Target: an acyl-CoA dehydrogenase/oxidase C-terminal domain-containing protein from Bacillales.

Target sequence: MSTLLSSKNENLLNYINRFLEETRGLSLFEAFEWIFKAFENPIIISSNNYFLAPHSVLENPNTHILRGNNLYQLTELKFNKVNNHFMEHEMISLFKMDDIPEKGSNQIENIPLTKNDFAIFMRTWIALECLAYDKKLLSNRYSGKLPIIQYQMVKGQFSEAIIKIYSIINNYINGNTTLENKSFNVFIHNEIDDCMNTLINLTGGHGVLTETVSRKIYLSFVIKNLFVESE

Starting minibinder sequence: MSKMEKKIEETKKEVEEERKKGDLKEVVESFKNGNGKLSEEDNFVLFDFGKRMYEEAKDELLEASEKELLDFVLVIRIEALLN

Predicted starting complex, target first:
Amino acid sequence: MSTLLSSKNENLLNYINRFLEETRGLSLFEAFEWIFKAFENPIIISSNNYFLAPHSVLENPNTHILRGNNLYQLTELKFNKVNNHFMEHEMISLFKMDDIPEKGSNQIENIPLTKNDFAIFMRTWIALECLAYDKKLLSNRYSGKLPIIQYQMVKGQFSEAIIKIYSIINNYINGNTTLENKSFNVFIHNEIDDCMNTLINLTGGHGVLTETVSRKIYLSFVIKNLFVESE
Amino acid sequence: MSKMEKKIEETKKEVEEERKKGDLKEVVESFKNGNGKLSEEDNFVLFDFGKRMYEEAKDELLEASEKELLDFVLVIRIEALLN
Repeated sequence: MSTLLSSKNENLLNYINRFLEETRGLSLFEAFEWIFKAFENPIIISSNNYFLAPHSVLENPNTHILRGNNLYQLTELKFNKVNNHFMEHEMISLFKMDDIPEKGSNQIENIPLTKNDFAIFMRTWIALECLAYDKKLLSNRYSGKLPIIQYQMVKGQFSEAIIKIYSIINNYINGNTTLENKSFNVFIHNEIDDCMNTLINLTGGHGVLTETVSRKIYLSFVIKNLFVESE
Repeated sequence: MSKMEKKIEETKKEVEEERKKGDLKEVVESFKNGNGKLSEEDNFVLFDFGKRMYEEAKDELLEASEKELLDFVLVIRIEALLN
């Protein structure tokens, strides 16, 4: 029986803060591991017959996959890797599940983290990582006598990205999004897209768009496409 | 005290006023009466409120550490929704 979360509002605040604090400076796959290993046995959150997982989590024989209210042992599922070299550089793979049984080994009544909550957590984390990367990059590159980040237009764009990301984090703490708030969930994910676009433009406008940033943006799009219901 | 720490203290007071008699009063009352569940309209009101608080701190945000930014998140929360 899962008792990992108490009152949703209190637990979500604690989880968001711990997640963001404990995973800063870690890799993307370690952020995935942090979420999946919050349970006694690791639990991978799936959507649309797909799941994303770091390779290390799949090597644990006690790992389960959550689909709806059902927990499946890895041995109960047929799944195949969807090849993508961008994901492999991040040590994360996409899998497609086939012939999924109607019921898994176990069922849970209270889902501790919905697929949309997972998507918001990971997309927000990616945005924060890109923000940190851009801040470091623009602080260390010069245009004339100043680091690029010191120019007022750049400061303005950077502040707008911070405002967008942290407004989403704050909203999540104050008014958790759920599937029944479909229009608001779409709005939140569009705000993340706008933030990512601002961060790309800041690096692209100064001639530095790395494969690292491109891979993270790609993964953010994959997460949105897989885990977030469109209108 | 840093610029961000000073802004945090100012923002705490503003959030308290908004909960009691500002735009958030009705949202807080609806949350308490609705068994801790927010409507879509209330979620947009809360989002706009949080965004305004961050916009008012715009000059402080760029120089804030990641720790200070996370601490600011906690300050803007609506305490009644979390109790």

All structures and binding changes here are computational predictions, not measurements.

## Trial 1: F47Y

Binder F47, in helix 3, rests against target S167, I168, N171, F184, F187 and I188. With tyrosine there, the modelled interaction gets stronger, and this variant becomes the parent sequence. Y47 gives up target N171 but keeps the other contacts and hydrogen-bonds to target E191. The hydroxyl probably helps by reaching that carboxylate while the ring stays among hydrophobic side chains.

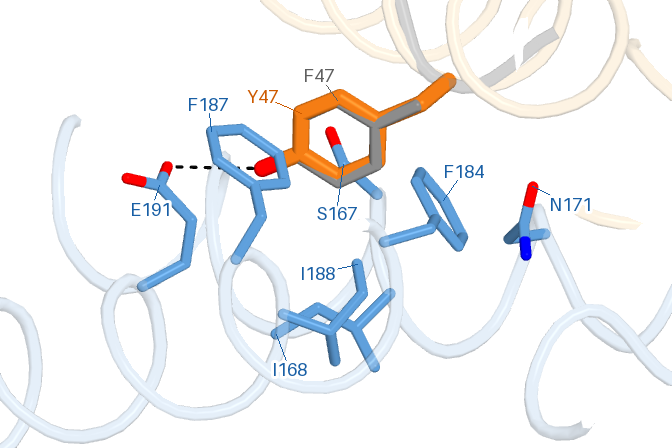
F47Y near target F184, F187 and E191, with the old side chain gray, the new one orange and target residues blue. In every panel, a dashed line is a polar contact in that particular model; some don't hold up in repeat predictions, and the text doesn't count them.

## Trial 2: L38E

Binder L38 lies in a loop and only grazes target N181. Glutamate makes the modelled interaction much weaker, so the parent sequence stays. The variant has no reliable predicted placement on the target, and the leucine's marginal contact does not explain so large a loss.

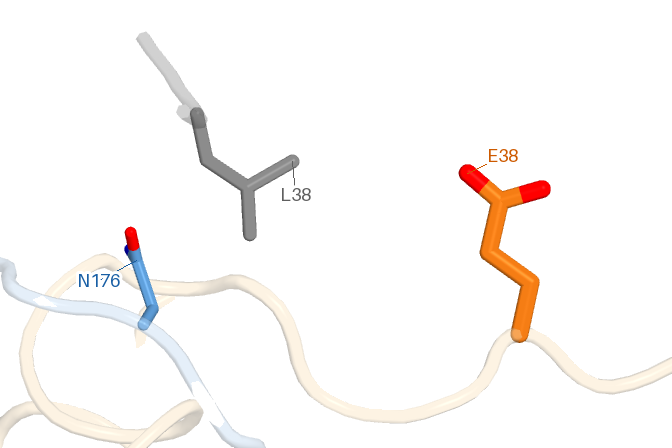
L38E overlaid on the parent's pose, beside target N176.

## Trial 3: L38Y

The same binder leucine, at the fringe of target N181, becomes tyrosine. The modelled interaction again gets much weaker, and L38 is retained. This complex is also too uncertain to interpret. The loop's shape may accommodate neither a negative charge nor a bulky ring.

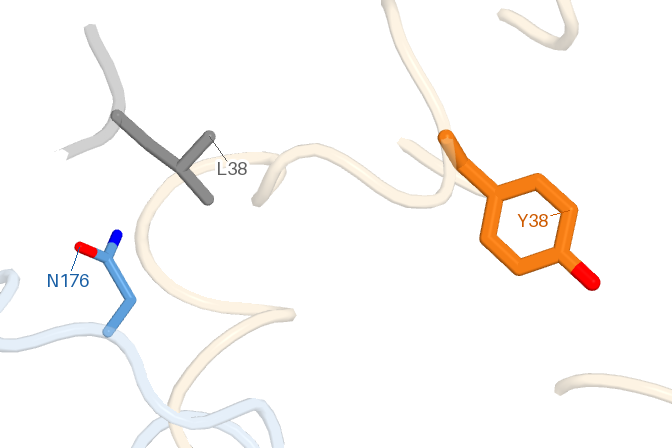
L38Y superimposed on the parent's pose, with target N176.

## Trial 4: Y54L and L74K

Binder Y54, in helix 3, touches target I163 and Y166, while binder L74, in helix 4, has no consistent partner in the parent. Together the mutations make the modelled interaction much stronger, and both enter the parent sequence.

L54 keeps both contacts and adds target S167. K74 brushes target N17, and binder R77 loses target I173. Leucine may fit more closely against the target helix, and lysine may suit a partly exposed site, but their contributions cannot be separated.

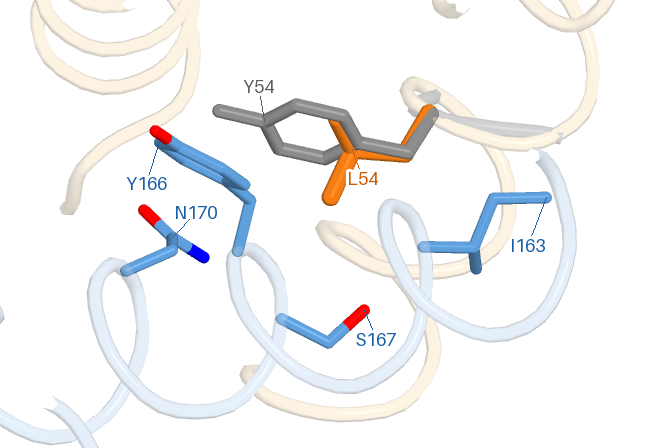
Y54L with target I163, Y166, S167 and N170.

## Trial 5: L61R

In helix 3, binder L61 sits against target I162 and I163. A much weaker modelled interaction follows the change to arginine, which is discarded. No dependable binding arrangement emerges, plausibly because two isoleucines offer nothing to compensate a buried charge.

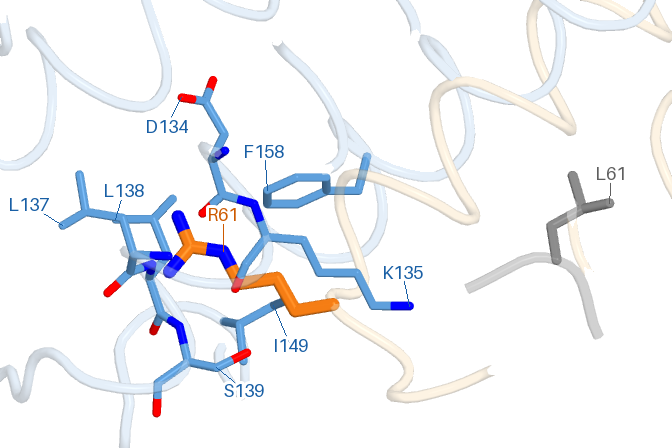
L61R placed on the parent's pose, near target D134, K135, L138 and F158.

## Trial 6: L61F and I78F

Binder L61 contacts target I162 and I163. Binder I78, in helix 5, lies against target N174 and shares a backbone hydrogen bond with it. With phenylalanine at both sites the modelled interaction gets weaker, and neither is kept.

Both new residues preserve the local contacts, but binder K58 loses target S159 and binder R77 loses target L13. The extra bulk may displace neighbouring parts of the binder, though either mutation could be responsible.

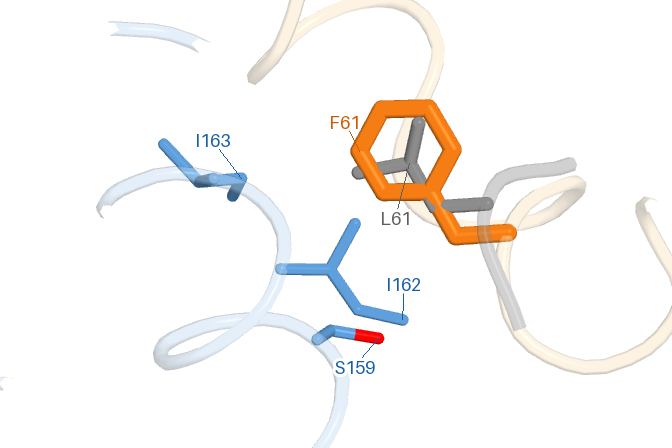
L61F beside target S159, I162 and I163.

## Trial 7: E79K

This mutation reverses the charge of binder E79, a helix 5 residue in faint contact with target L13 and I173. The modelled interaction is about the same, and the parent sequence stands. K79 finds no lasting partner, suggesting that this side chain contributes little.

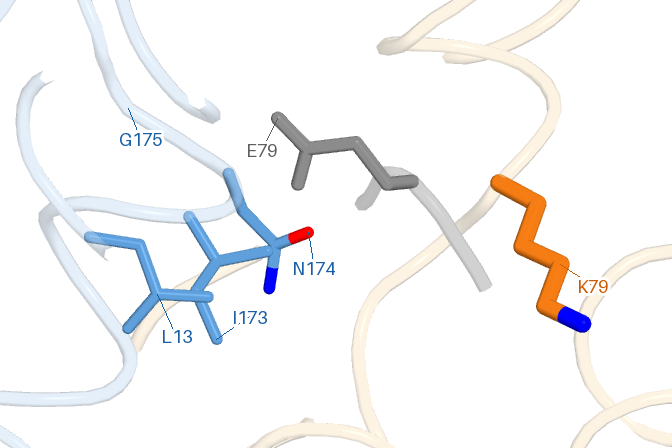
E79K with target L13, I173, N174 and G175.

## Trial 8: F44I

Binder F44, in helix 3, meets the rings of target F184 and F187. Isoleucine weakens the modelled interaction and is dropped. I44 touches only target F184. Binder E40 also loses a hydrogen bond to that residue's backbone, and binder K58 loses target S159. The shorter, branched side chain probably cannot span both rings.

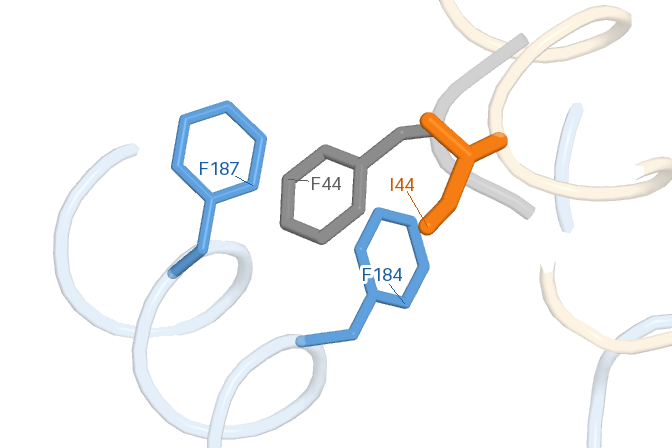
F44I opposite target F184 and F187.

## Trial 9: R77A

Binder R77, in the loop between helices 4 and 5, leans on target L13. Trimming it to alanine makes the modelled interaction stronger, and R77A joins the parent sequence.

A77 contacts target I173 instead. Farther away, binder Y47 gains packing against target E191, binder K51 forms a salt bridge with that glutamate, and binder K58 trades its packing against target S159 for a backbone hydrogen bond. Removing the long side chain may let the whole binder settle more favorably.

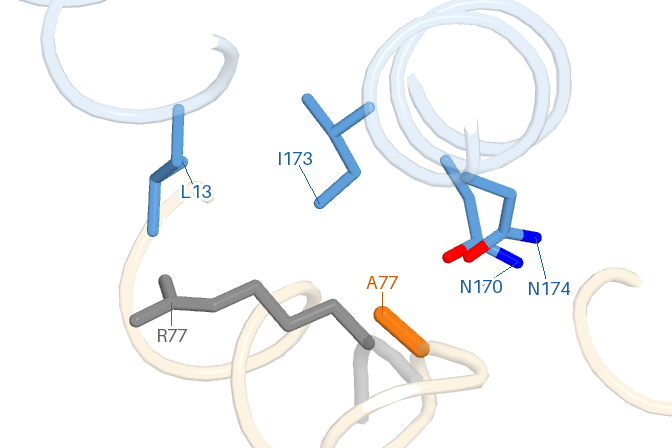
R77A among target L13, N170, I173 and N174.

## Trial 10: L38N and E55I

Binder loop residue L38 now has no consistent target contact, and binder E55, in helix 3, touches target I163. The pair leaves the modelled interaction essentially unchanged and is not carried forward.

N38 skims target G175, N176 and N181, I55 stays on target I163, and binder V73 and A77 lose target I173. Unless the effects cancel, position 38 accepts a small neutral side chain, and position 55 gains little from being hydrophobic.

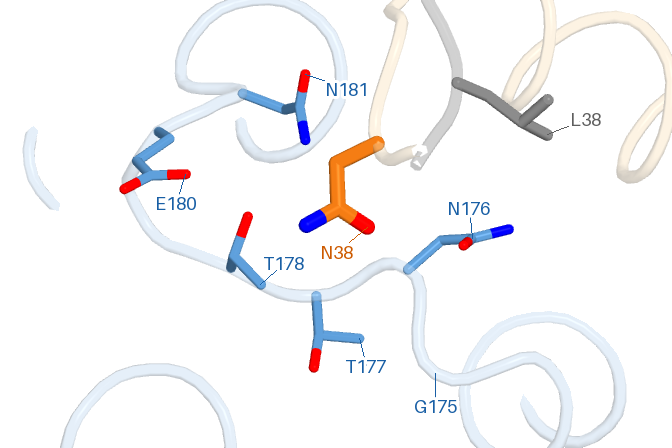
L38N near target G175, N176 and N181.

## Trial 11: F44Y

Tyrosine adds a hydroxyl to binder F44, whose ring lies against target F184 and F187. There is no appreciable change in the modelled interaction, so F44 stays. Y44 reaches both target rings, and its hydroxyl appears to add nothing.

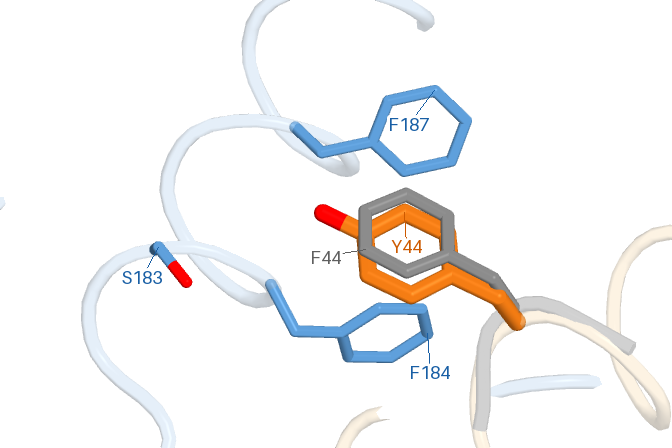
F44Y with target S183, F184 and F187.

## Trial 12: Y47I

Binder Y47 touches target S167, F184, F187, I188 and E191, hydrogen-bonding to the last. With isoleucine the modelled interaction gets much weaker, and the parent sequence keeps tyrosine.

I47 makes only glancing contact with target S167, N171, F187 and I188. Binder L62, L70 and V73 also lose their packing against target K135, N17 and I173, respectively. Such widespread losses suggest that the ring anchors the binder's position.

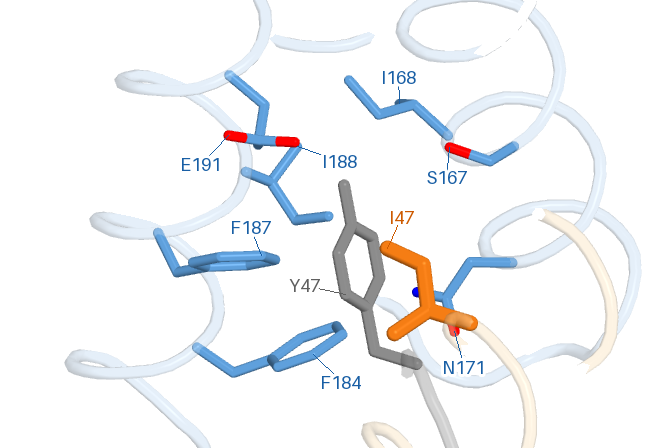
Y47I surrounded by target S167, F184, F187, I188 and E191.

## Trial 13: K74R and E79D

Binder K74 rests on target L13, and binder E79 sits near the like charge of target E10. The modelled interaction holds roughly steady under these charge-preserving mutations, and neither is adopted. R74 keeps target L13 and forms a salt bridge with target E10, while D79 touches target N9. The new ion pair may be worth little because water competes for it.

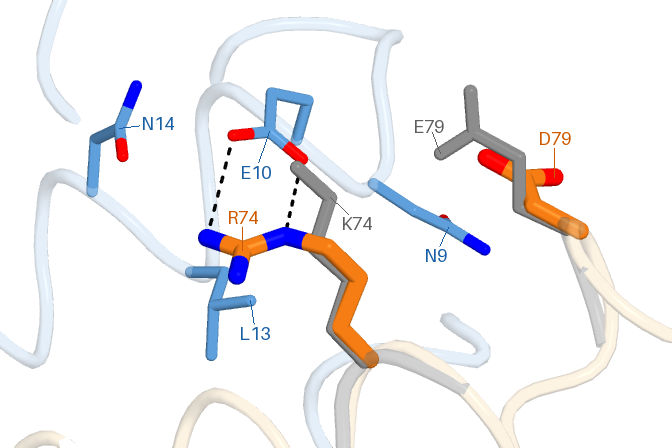
K74R and E79D with target N9, E10, L13 and N14.

## Trial 14: F44K

Lysine replaces binder F44 against target F184 and F187. The modelled interaction comes out about the same, and the parent sequence is unchanged. K44 touches both rings and binder E40 gains target F184, although binder Y47 loses packing against target F184 and E191. Lysine's long hydrocarbon stem probably supplies the reach that isoleucine lacks.

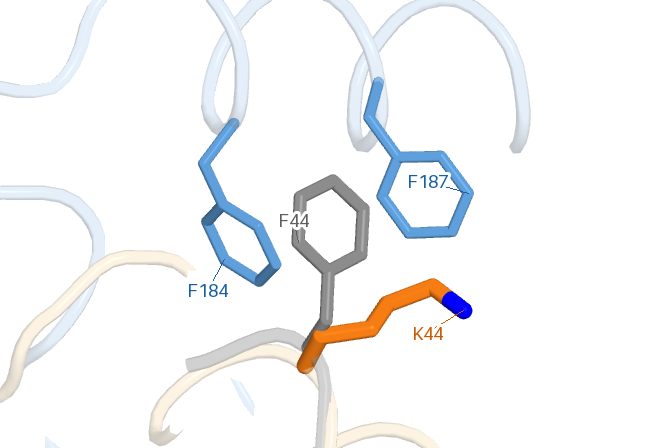
F44K alongside target F184 and F187.

## Trial 15: Y47F

This reversal removes the hydroxyl that links binder Y47 to target E191, beside the ring's contacts with target S167, F184, F187 and I188. The modelled interaction gets weaker, so Y47 remains.

F47 keeps those ring contacts and adds target I168, but neither it nor binder K51 engages target E191 as before. Binder K58 loses its hydrogen bond to target S159, and binder L62 its packing against target K135. A new salt bridge from binder K74 to target E21 apparently cannot compensate, which supports a role for the hydroxyl.

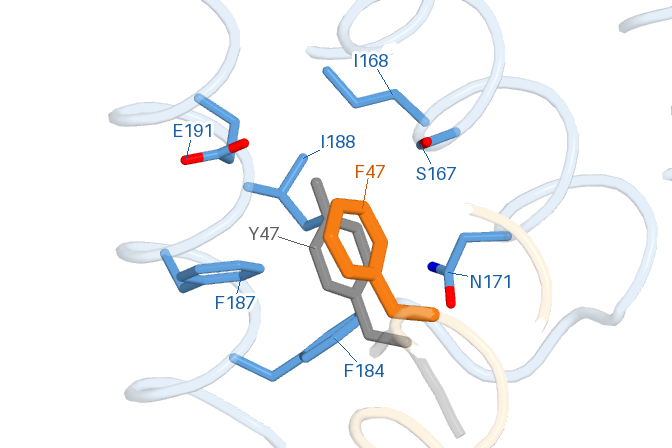
Y47F among target I168, F184, F187 and E191.

## Final design

The best design carries F47Y, Y54L, L74K and R77A, and its modelled interaction is much stronger than that of the starting sequence.

Final sequence: MSKMEKKIEETKKEVEEERKKGDLKEVVESFKNGNGKLSEEDNFVLYDFGKRMLEEAKDELLEASEKELLDFVKVIAIEALLN

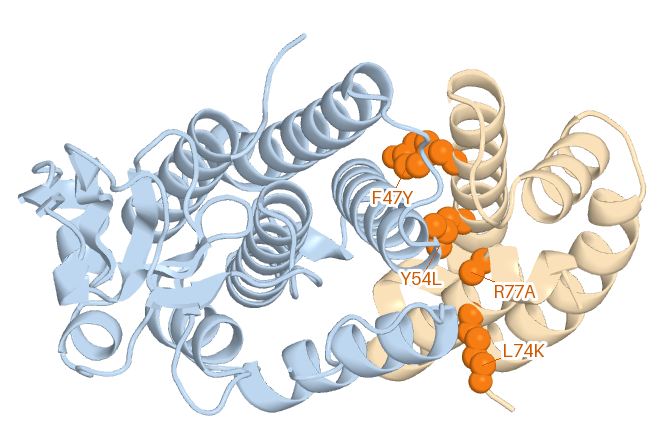
The whole final complex, with the target pale blue, the binder pale orange and side chains that differ from the start as orange spheres.

## What the target wants

The predictions favor tyrosine at binder position 47, with its ring against target F184, F187 and I188 and its hydroxyl on target E191, which also pairs with binder K51. Binder position 44 appears to need enough length to reach both target phenylalanines, which phenylalanine, tyrosine and lysine all have.

Binder L54, L61, L62, L69 and V73 cover the hydrophobic strip of target F158, I162, I163 and Y166, though only positions 54 and 61 are tested here. Leucine is favored at 61, and at 54 together with K74. Alanine is preferred over arginine at binder position 77.

The predictions argue against isoleucine at binder positions 44 or 47, arginine at 61, paired phenylalanines at 61 and 78, and glutamate or tyrosine at 38. Reversing the charge at binder position 79, or combining K74R with E79D, brings no predicted gain.